Researcher: The target is the bacterial protein GrpE: MSKKDKKEEIKEEVEATEPTTEESVEEVAEETSENKELQEALERAEDFENKYLRAHAEMQNIQRRANEERQSLQRYRSQDLAKAILPSLDNLERALAVEGLTDDVKKGLEMVQESLIQALKEEGVEEVELENFDPNLHMAVQTLDADDDHPADSIAQVLQKGYQLHERLLRPAMVVVYN

The starting design is a 68-residue minibinder: GSASKLEVLYLMLQVLNNLEEILERLKRDGGGGESEEERRQREQDIRILERLLARAAGAMARIRRSSS

Predicted structure:
Amino acid sequence: MSKKDKKEEIKEEVEATEPTTEESVEEVAEETSENKELQEALERAEDFENKYLRAHAEMQNIQRRANEERQSLQRYRSQDLAKAILPSLDNLERALAVEGLTDDVKKGLEMVQESLIQALKEEGVEEVELENFDPNLHMAVQTLDADDDHPADSIAQVLQKGYQLHERLLRPAMVVVYN
Amino acid sequence: GSASKLEVLYLMLQVLNNLEEILERLKRDGGGGESEEERRQREQDIRILERLLARAAGAMARIRRSSS
Repeated sequence: MSKKDKKEEIKEEVEATEPTTEESVEEVAEETSENKELQEALERAEDFENKYLRAHAEMQNIQRRANEERQSLQRYRSQDLAKAILPSLDNLERALAVEGLTDDVKKGLEMVQESLIQALKEEGVEEVELENFDPNLHMAVQTLDADDDHPADSIAQVLQKGYQLHERLLRPAMVVVYN
Repeated sequence: GSASKLEVLYLMLQVLNNLEEILERLKRDGGGGESEEERRQREQDIRILERLLARAAGAMARIRRSSS
């Protein structure tokens, strides 16, 4: 409301009856005009505020999405490195399966294997679970006949271990499944 | 046997070659456009690979010394 350069009377329809009538009409008209200008300015301010709030919310949504994408890229940064290391894990497993290893050699190989597994684990890489055959985690490359001791869809043998980086599969485990 | 020793040496040589190739690639990949976080992570990966290579070389020495 335009300020006090006018007397604040609540009454709008003022009856005027003299020279003050004309001054009162002009004063009322000026107050009405100032009130109209004030109301229009308040509406424009509200429109600007709403526009700013919408733009600010949009900027916050854009920033949030950018941050989420950045976190995802950081989360999977090691994917190519981890994939490159997996053949060494496979070769270490084959070396450990060789018969006739002395305890000293076996211990040395196990230390290398543990170091590799720990390095991958620190990057978020872990073996896929092997409780039950899951086509999202495992590739069945052979089958054996199920029987009373070996239920259908259970894993008989792991031919090659699978690995995942957090929730992303790096490679499936290759398994033999009872069927 | 000597066939078992050769097989283990061959497999460990493949491990050493793979890790060394990865290490060399990491040392080459530093360059323009790399953030400070990316550089620090790459340097950490280099240290990890250097430790792994040293441990694998120790395992190779144990294999070469083994009797069979």

Where does it sit?

Modeller: Its two helices lie against a largely helical surface of GrpE. The first runs past target Ala84, Ser88, Asn91 and Val98, the second past Arg77, Leu81, Ser115, Val112 and Val105. Structures and outcomes alike are computed, not measured: each effect comes from comparing predicted interfaces. Every mutant is judged against the parent sequence, the best design up to that point.

Researcher: Binder Met12, in the first helix, rests on target Leu109. What does M12V do?

Modeller: Computed binding hardly moves, so the parent sequence stays. Valine only grazes Leu109, while binder Val15 picks up target Leu92, perhaps compensating.

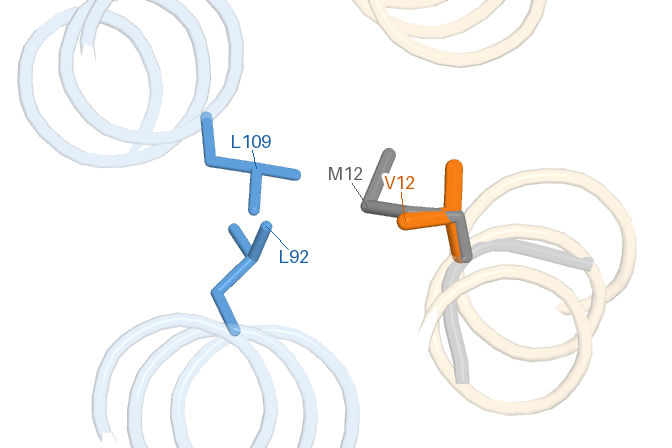
M12V beside target Leu92 and Leu109, with the old side chain gray, the new one orange and target residues blue. Throughout, dashed lines are the polar contacts of just the one model drawn; only those that persist from model to model count as bonds in the text.

Researcher: And E37R+S66M? Binder Glu37, in the second helix, has no steady partner, and loop residue Ser66 brushes target Thr102 and Val105.

Modeller: Computed binding goes up, and both mutations are kept. Met66 packs on Val105, while Arg37 finds no lasting contact. The pose shifts, bringing binder Lys5 and Leu6 against target Leu38 and Glu37. Extra hydrophobic contact may help, but neither mutation can be credited alone.

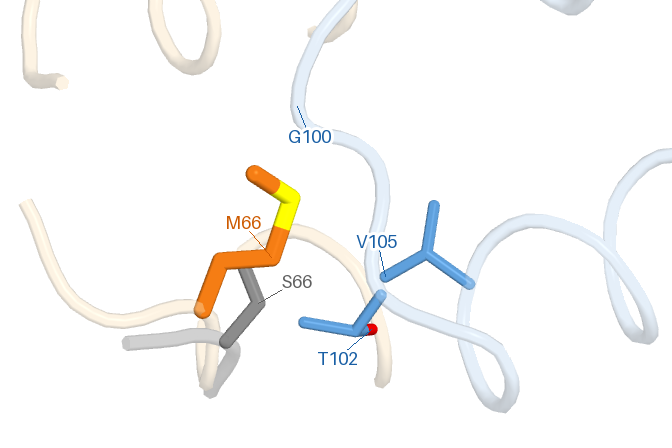
S66M near target Gly100, Thr102 and Val105, with the old binder laid onto the new pose.

Researcher: Binder Met60, in the second helix, packs against target Ala45. How does M60Q fare?

Modeller: It is a poorer predicted binder and is dropped. Glutamine holds no steady contact, the pose moves, and the Leu38 and Glu37 contacts disappear. A polar amide probably replaces methionine's greasy tip poorly.

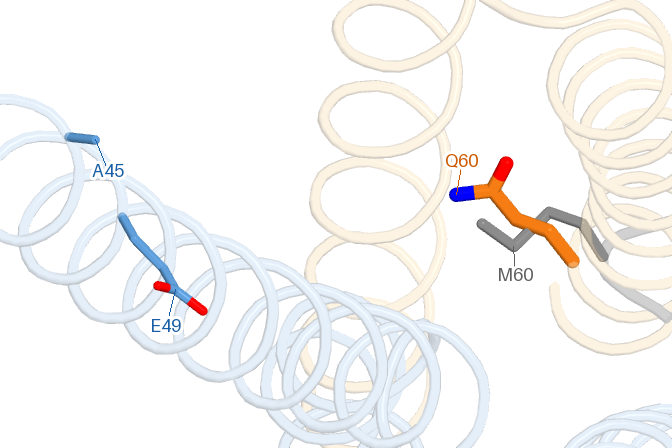
M60Q with target Ala45 and Glu49.

Researcher: What about E50Q, at a second-helix glutamate with no regular target partner?

Modeller: It scores level with the parent sequence, which stands. Gln50 merely skims target Met59, so the charge seems unimportant here.

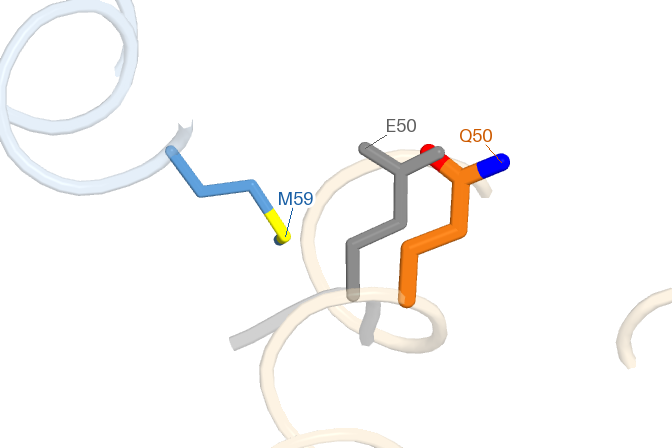
E50Q with target Met59.

Researcher: A56E+M60R changes binder residues lying on target Val112 and Ala45. What happens?

Modeller: Computed binding goes down sharply, and the pair is discarded. No reliable pose emerges. Charges on two nonpolar contacts are plausibly costly, though their shares can't be separated.

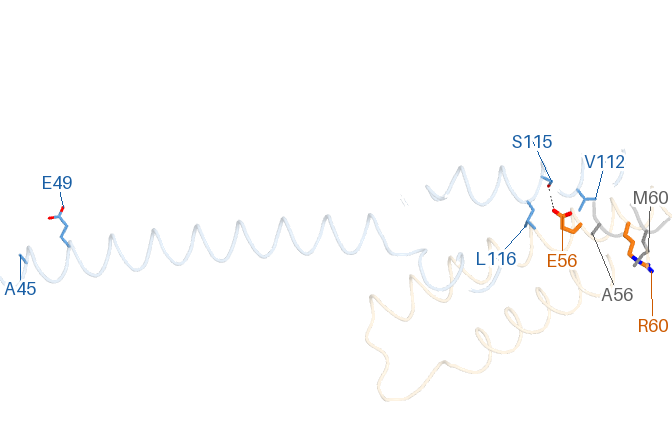
A56E+M60R with target Ala45, Glu49, Val112, Ser115 and Leu116.

Researcher: Binder Val15, midway along the first helix, sits on target Ser88 and Asn91. What of V15A?

Modeller: This mutant scores far below the parent sequence and can't be placed with confidence, so valine stays. Losing two methyl groups probably leaves a hollow in the middle of the interface.

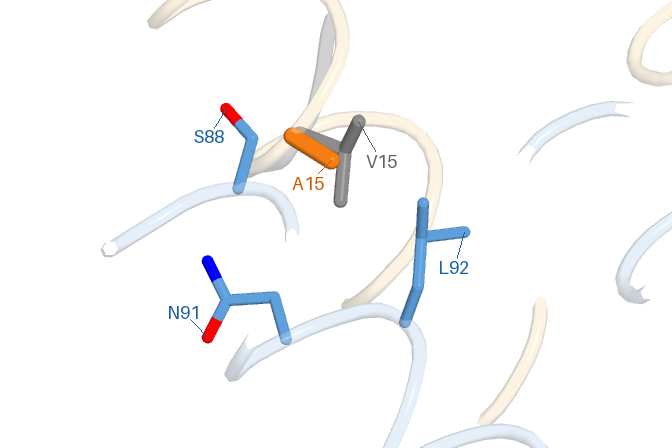
V15A with target Ser88, Asn91 and Leu92.

Researcher: And K5R, where the first-helix lysine leans on target Leu38?

Modeller: Computed binding goes down, so lysine remains. Arginine still reaches Leu38, but the pose shifts. Binder Val8 trades target Ala95 and Leu101 for Val98, and binder Arg51 leaves target Gln63. The cost may lie in that rearrangement, since the local contact doesn't explain it.

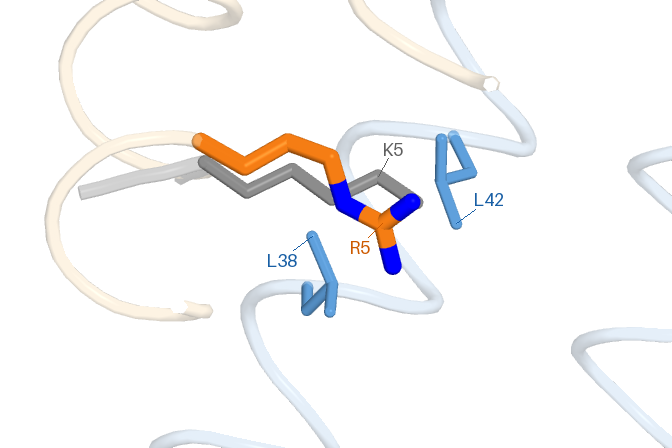
K5R near target Leu38 and Leu42, with the old binder laid onto the new pose.

Researcher: Binder Gln41, in the second helix, now packs on target Arg75. What does Q41N give?

Modeller: A better predicted binder, which becomes the parent sequence. The shorter amide packs on target Arg77, and in the shifted pose binder Asp45 forms a salt bridge with that arginine. This pairing may outweigh the loss of the Leu38 and Glu37 contacts.

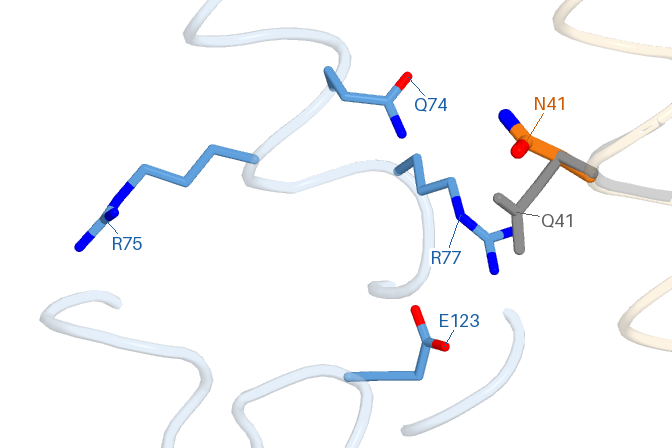
Q41N with target Gln74, Arg75, Arg77 and Glu123.

Researcher: Binder Ser4, at the start of the first helix, hydrogen-bonds to the backbone of target Glu99. How about S4A?

Modeller: Computed binding is essentially unchanged, and serine is retained. Alanine lacks the hydroxyl and only brushes target Val98 and Glu99, suggesting this peripheral bond contributes little.

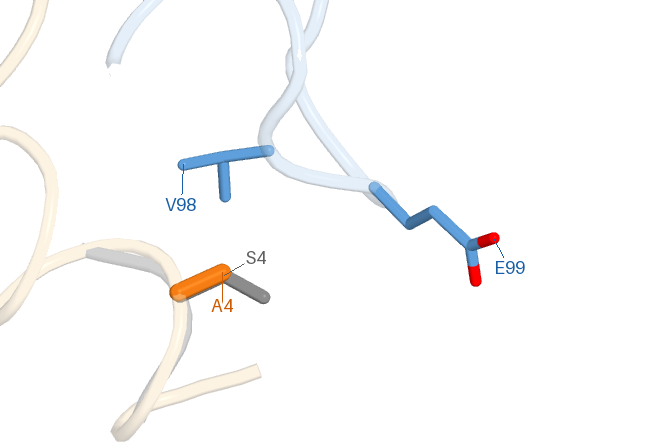
S4A with target Val98 and Glu99.

Researcher: What about D45V+R62D in the second helix? Binder Asp45 pairs with target Arg77 and touches Leu81. Binder Arg62 has a salt bridge and a backbone hydrogen bond to target Asp104, and lies along Val105 and Gly108.

Modeller: The result is a much poorer predicted binder with no dependable pose, and it is set aside. Both salt bridges become impossible, and Asp62 would face another negative charge. Either mutation could be responsible.

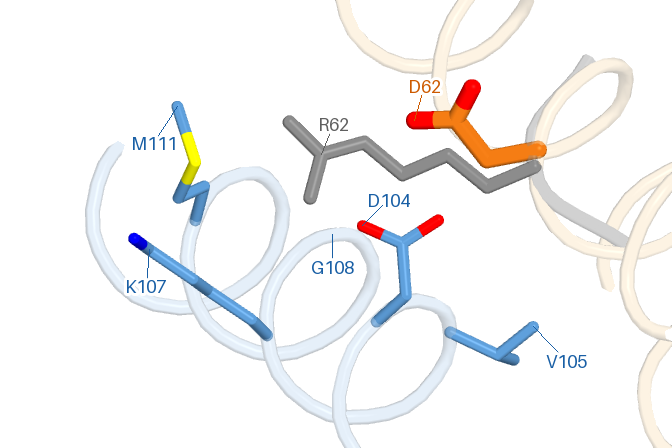
R62D near target Asp104, Val105 and Gly108, with the mutant laid onto the parent sequence's pose.

Researcher: And E24A, at a first-helix position without a steady target contact?

Modeller: It scores about the same and isn't adopted. Alanine makes no contact either, as expected away from the interface.

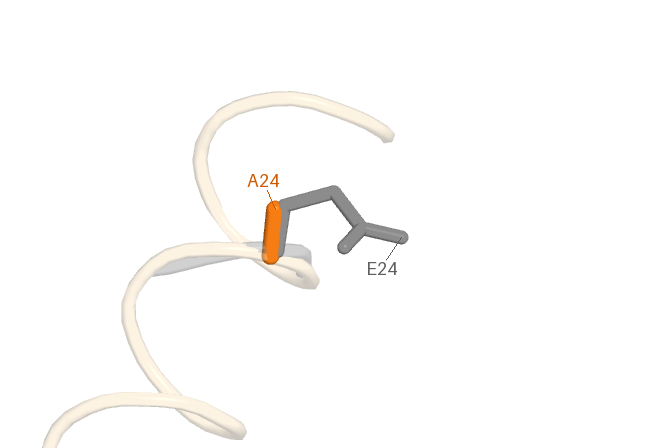
E24A, with no target residue near enough to draw.

Researcher: Binder Leu52, in the second helix, lies on target Ser115 and Leu116. What does L52K do?

Modeller: It scores above the parent sequence and replaces it. Lysine keeps both contacts and adds a hydrogen bond to Ser115, while binder Arg55 gives up its own bond there and settles on target Val112. Binder Val8 and Ile63 also reach target Leu109. A flexible carbon chain with a polar tip seems to suit this half-polar patch.

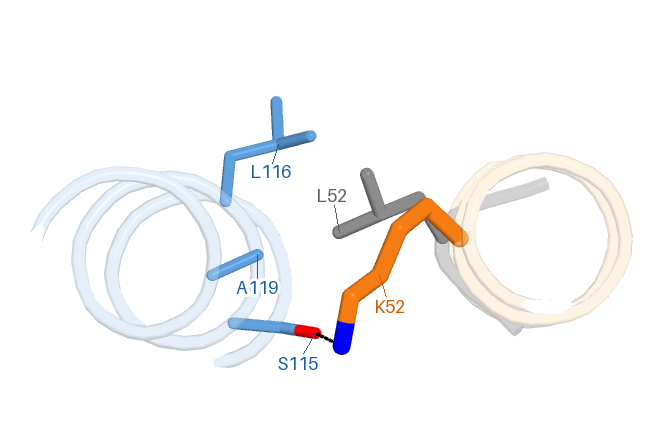
L52K with target Ser115, Leu116 and Ala119.

Researcher: In D45Y+A56Y, the binder's aspartate starts on target Arg77 and Leu81, and its alanine just grazes Val112. The outcome?

Modeller: Computed binding goes down steeply, leaving the parent sequence in place and no trustworthy pose to inspect. The Arg77 salt bridge can't form, and two large rings may crowd the interface, but neither mutation is isolated.

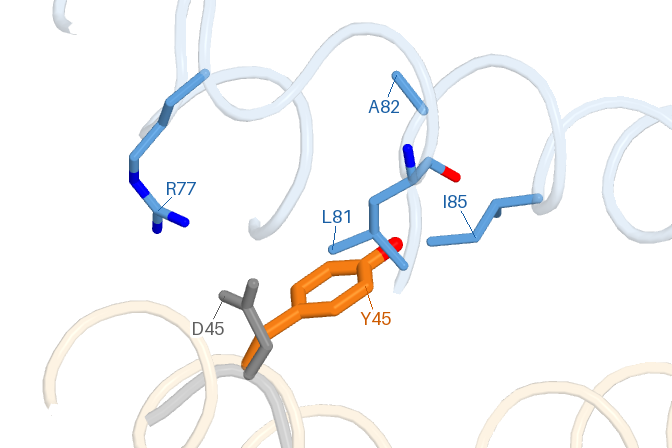
D45Y near target Arg77, Leu81 and Ile85, with the mutant laid onto the parent sequence's pose.

Researcher: Binder Lys52 bonds to target Ser115 and packs on it and Leu116. How does K52F compare?

Modeller: It scores far below, so lysine stays. Phenylalanine touches both residues plus target Ala119, but can't make the hydrogen bond, and the contacts of binder Val8, Arg55 and Ile63 gained with lysine vanish. Leucine lacked these too, so the rigid ring's bulk may add to the penalty.

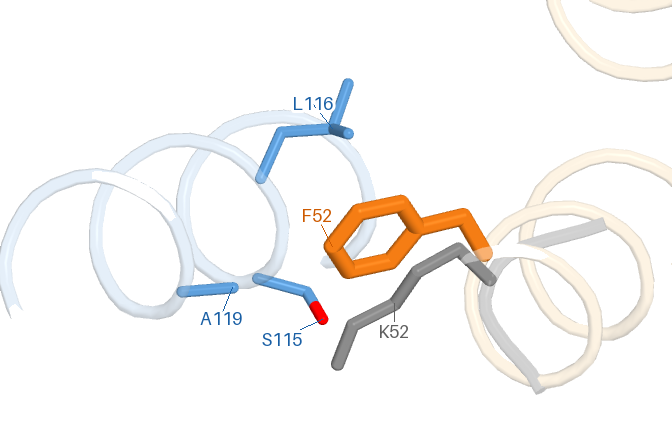
K52F with target Ser115, Leu116 and Ala119.

Researcher: And S4Y+V15E? Binder Ser4 bonds to the target's Glu99 backbone, and Val15 now sits on target Ser88 and Leu92.

Modeller: This is a far poorer predicted binder, lacking a credible pose, and it isn't kept. Burying a charge against Leu92 is a likely cause, given how sensitive position 15 is to alanine, though tyrosine may contribute.

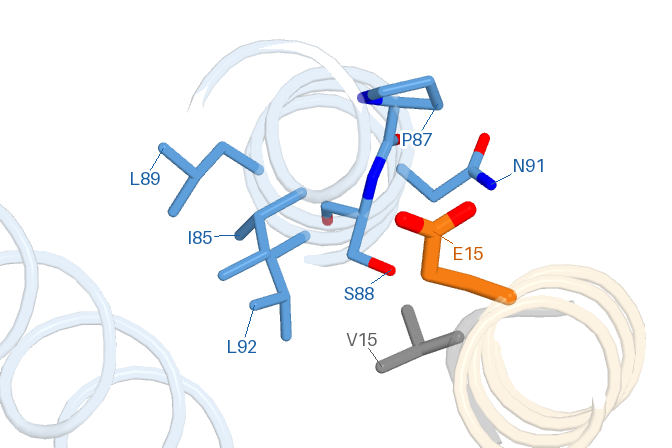
V15E near target Ser88, Asn91 and Leu92, with the mutant laid onto the parent sequence's pose.

Researcher: Which design comes out best overall?

Modeller: The one carrying E37R+Q41N+L52K+S66M, a far better predicted binder than the start, with a confidently modelled interface: GSASKLEVLYLMLQVLNNLEEILERLKRDGGGGESERERRNREQDIRILERKLARAAGAMARIRRMSS

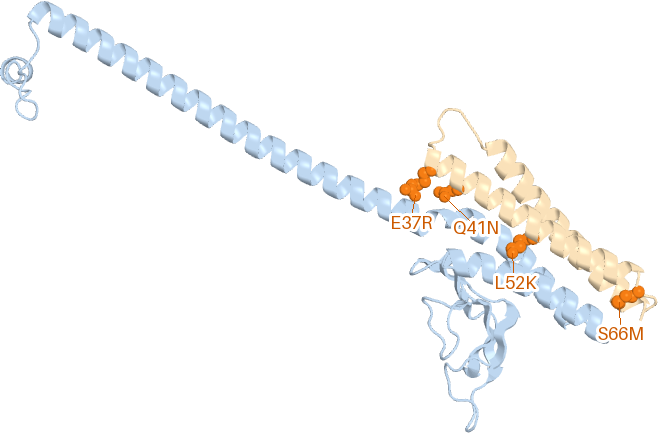
The final complex, with the target pale blue, the binder pale orange and side chains that differ from the start as orange spheres.

Researcher: What does this target want from a binder?

Modeller: The predictions favor a nonpolar core with well-placed polar partners. On the first helix, Val15 fills the space at target Ser88 and Leu92. It is flanked by Val8, Leu11 and Ile22, which pack on target Val98, Ala95 and Ile85 respectively, and by Asn18, which hydrogen-bonds to Ser88 and the Ala84 backbone. Of those five, only position 15 is tested.

On the second helix, they favor a short amide at 41 and aspartate at 45 facing target Arg77, and lysine at 52 for target Ser115 and Leu116. Binder Ile63 and Met66 cover target Val105, although Met66's benefit is only seen together with Arg37, which ends up near the like-charged target Arg70. Positions 4, 12, 24 and 50 tolerate the single changes tried.

The predictions argue against alanine at 15, phenylalanine at 52, glutamine at 60 and arginine at 5. Less certainly, since the evidence comes from paired mutations, they discourage charge at 15, charge or bulk at 56, and replacing Asp45 or Arg62.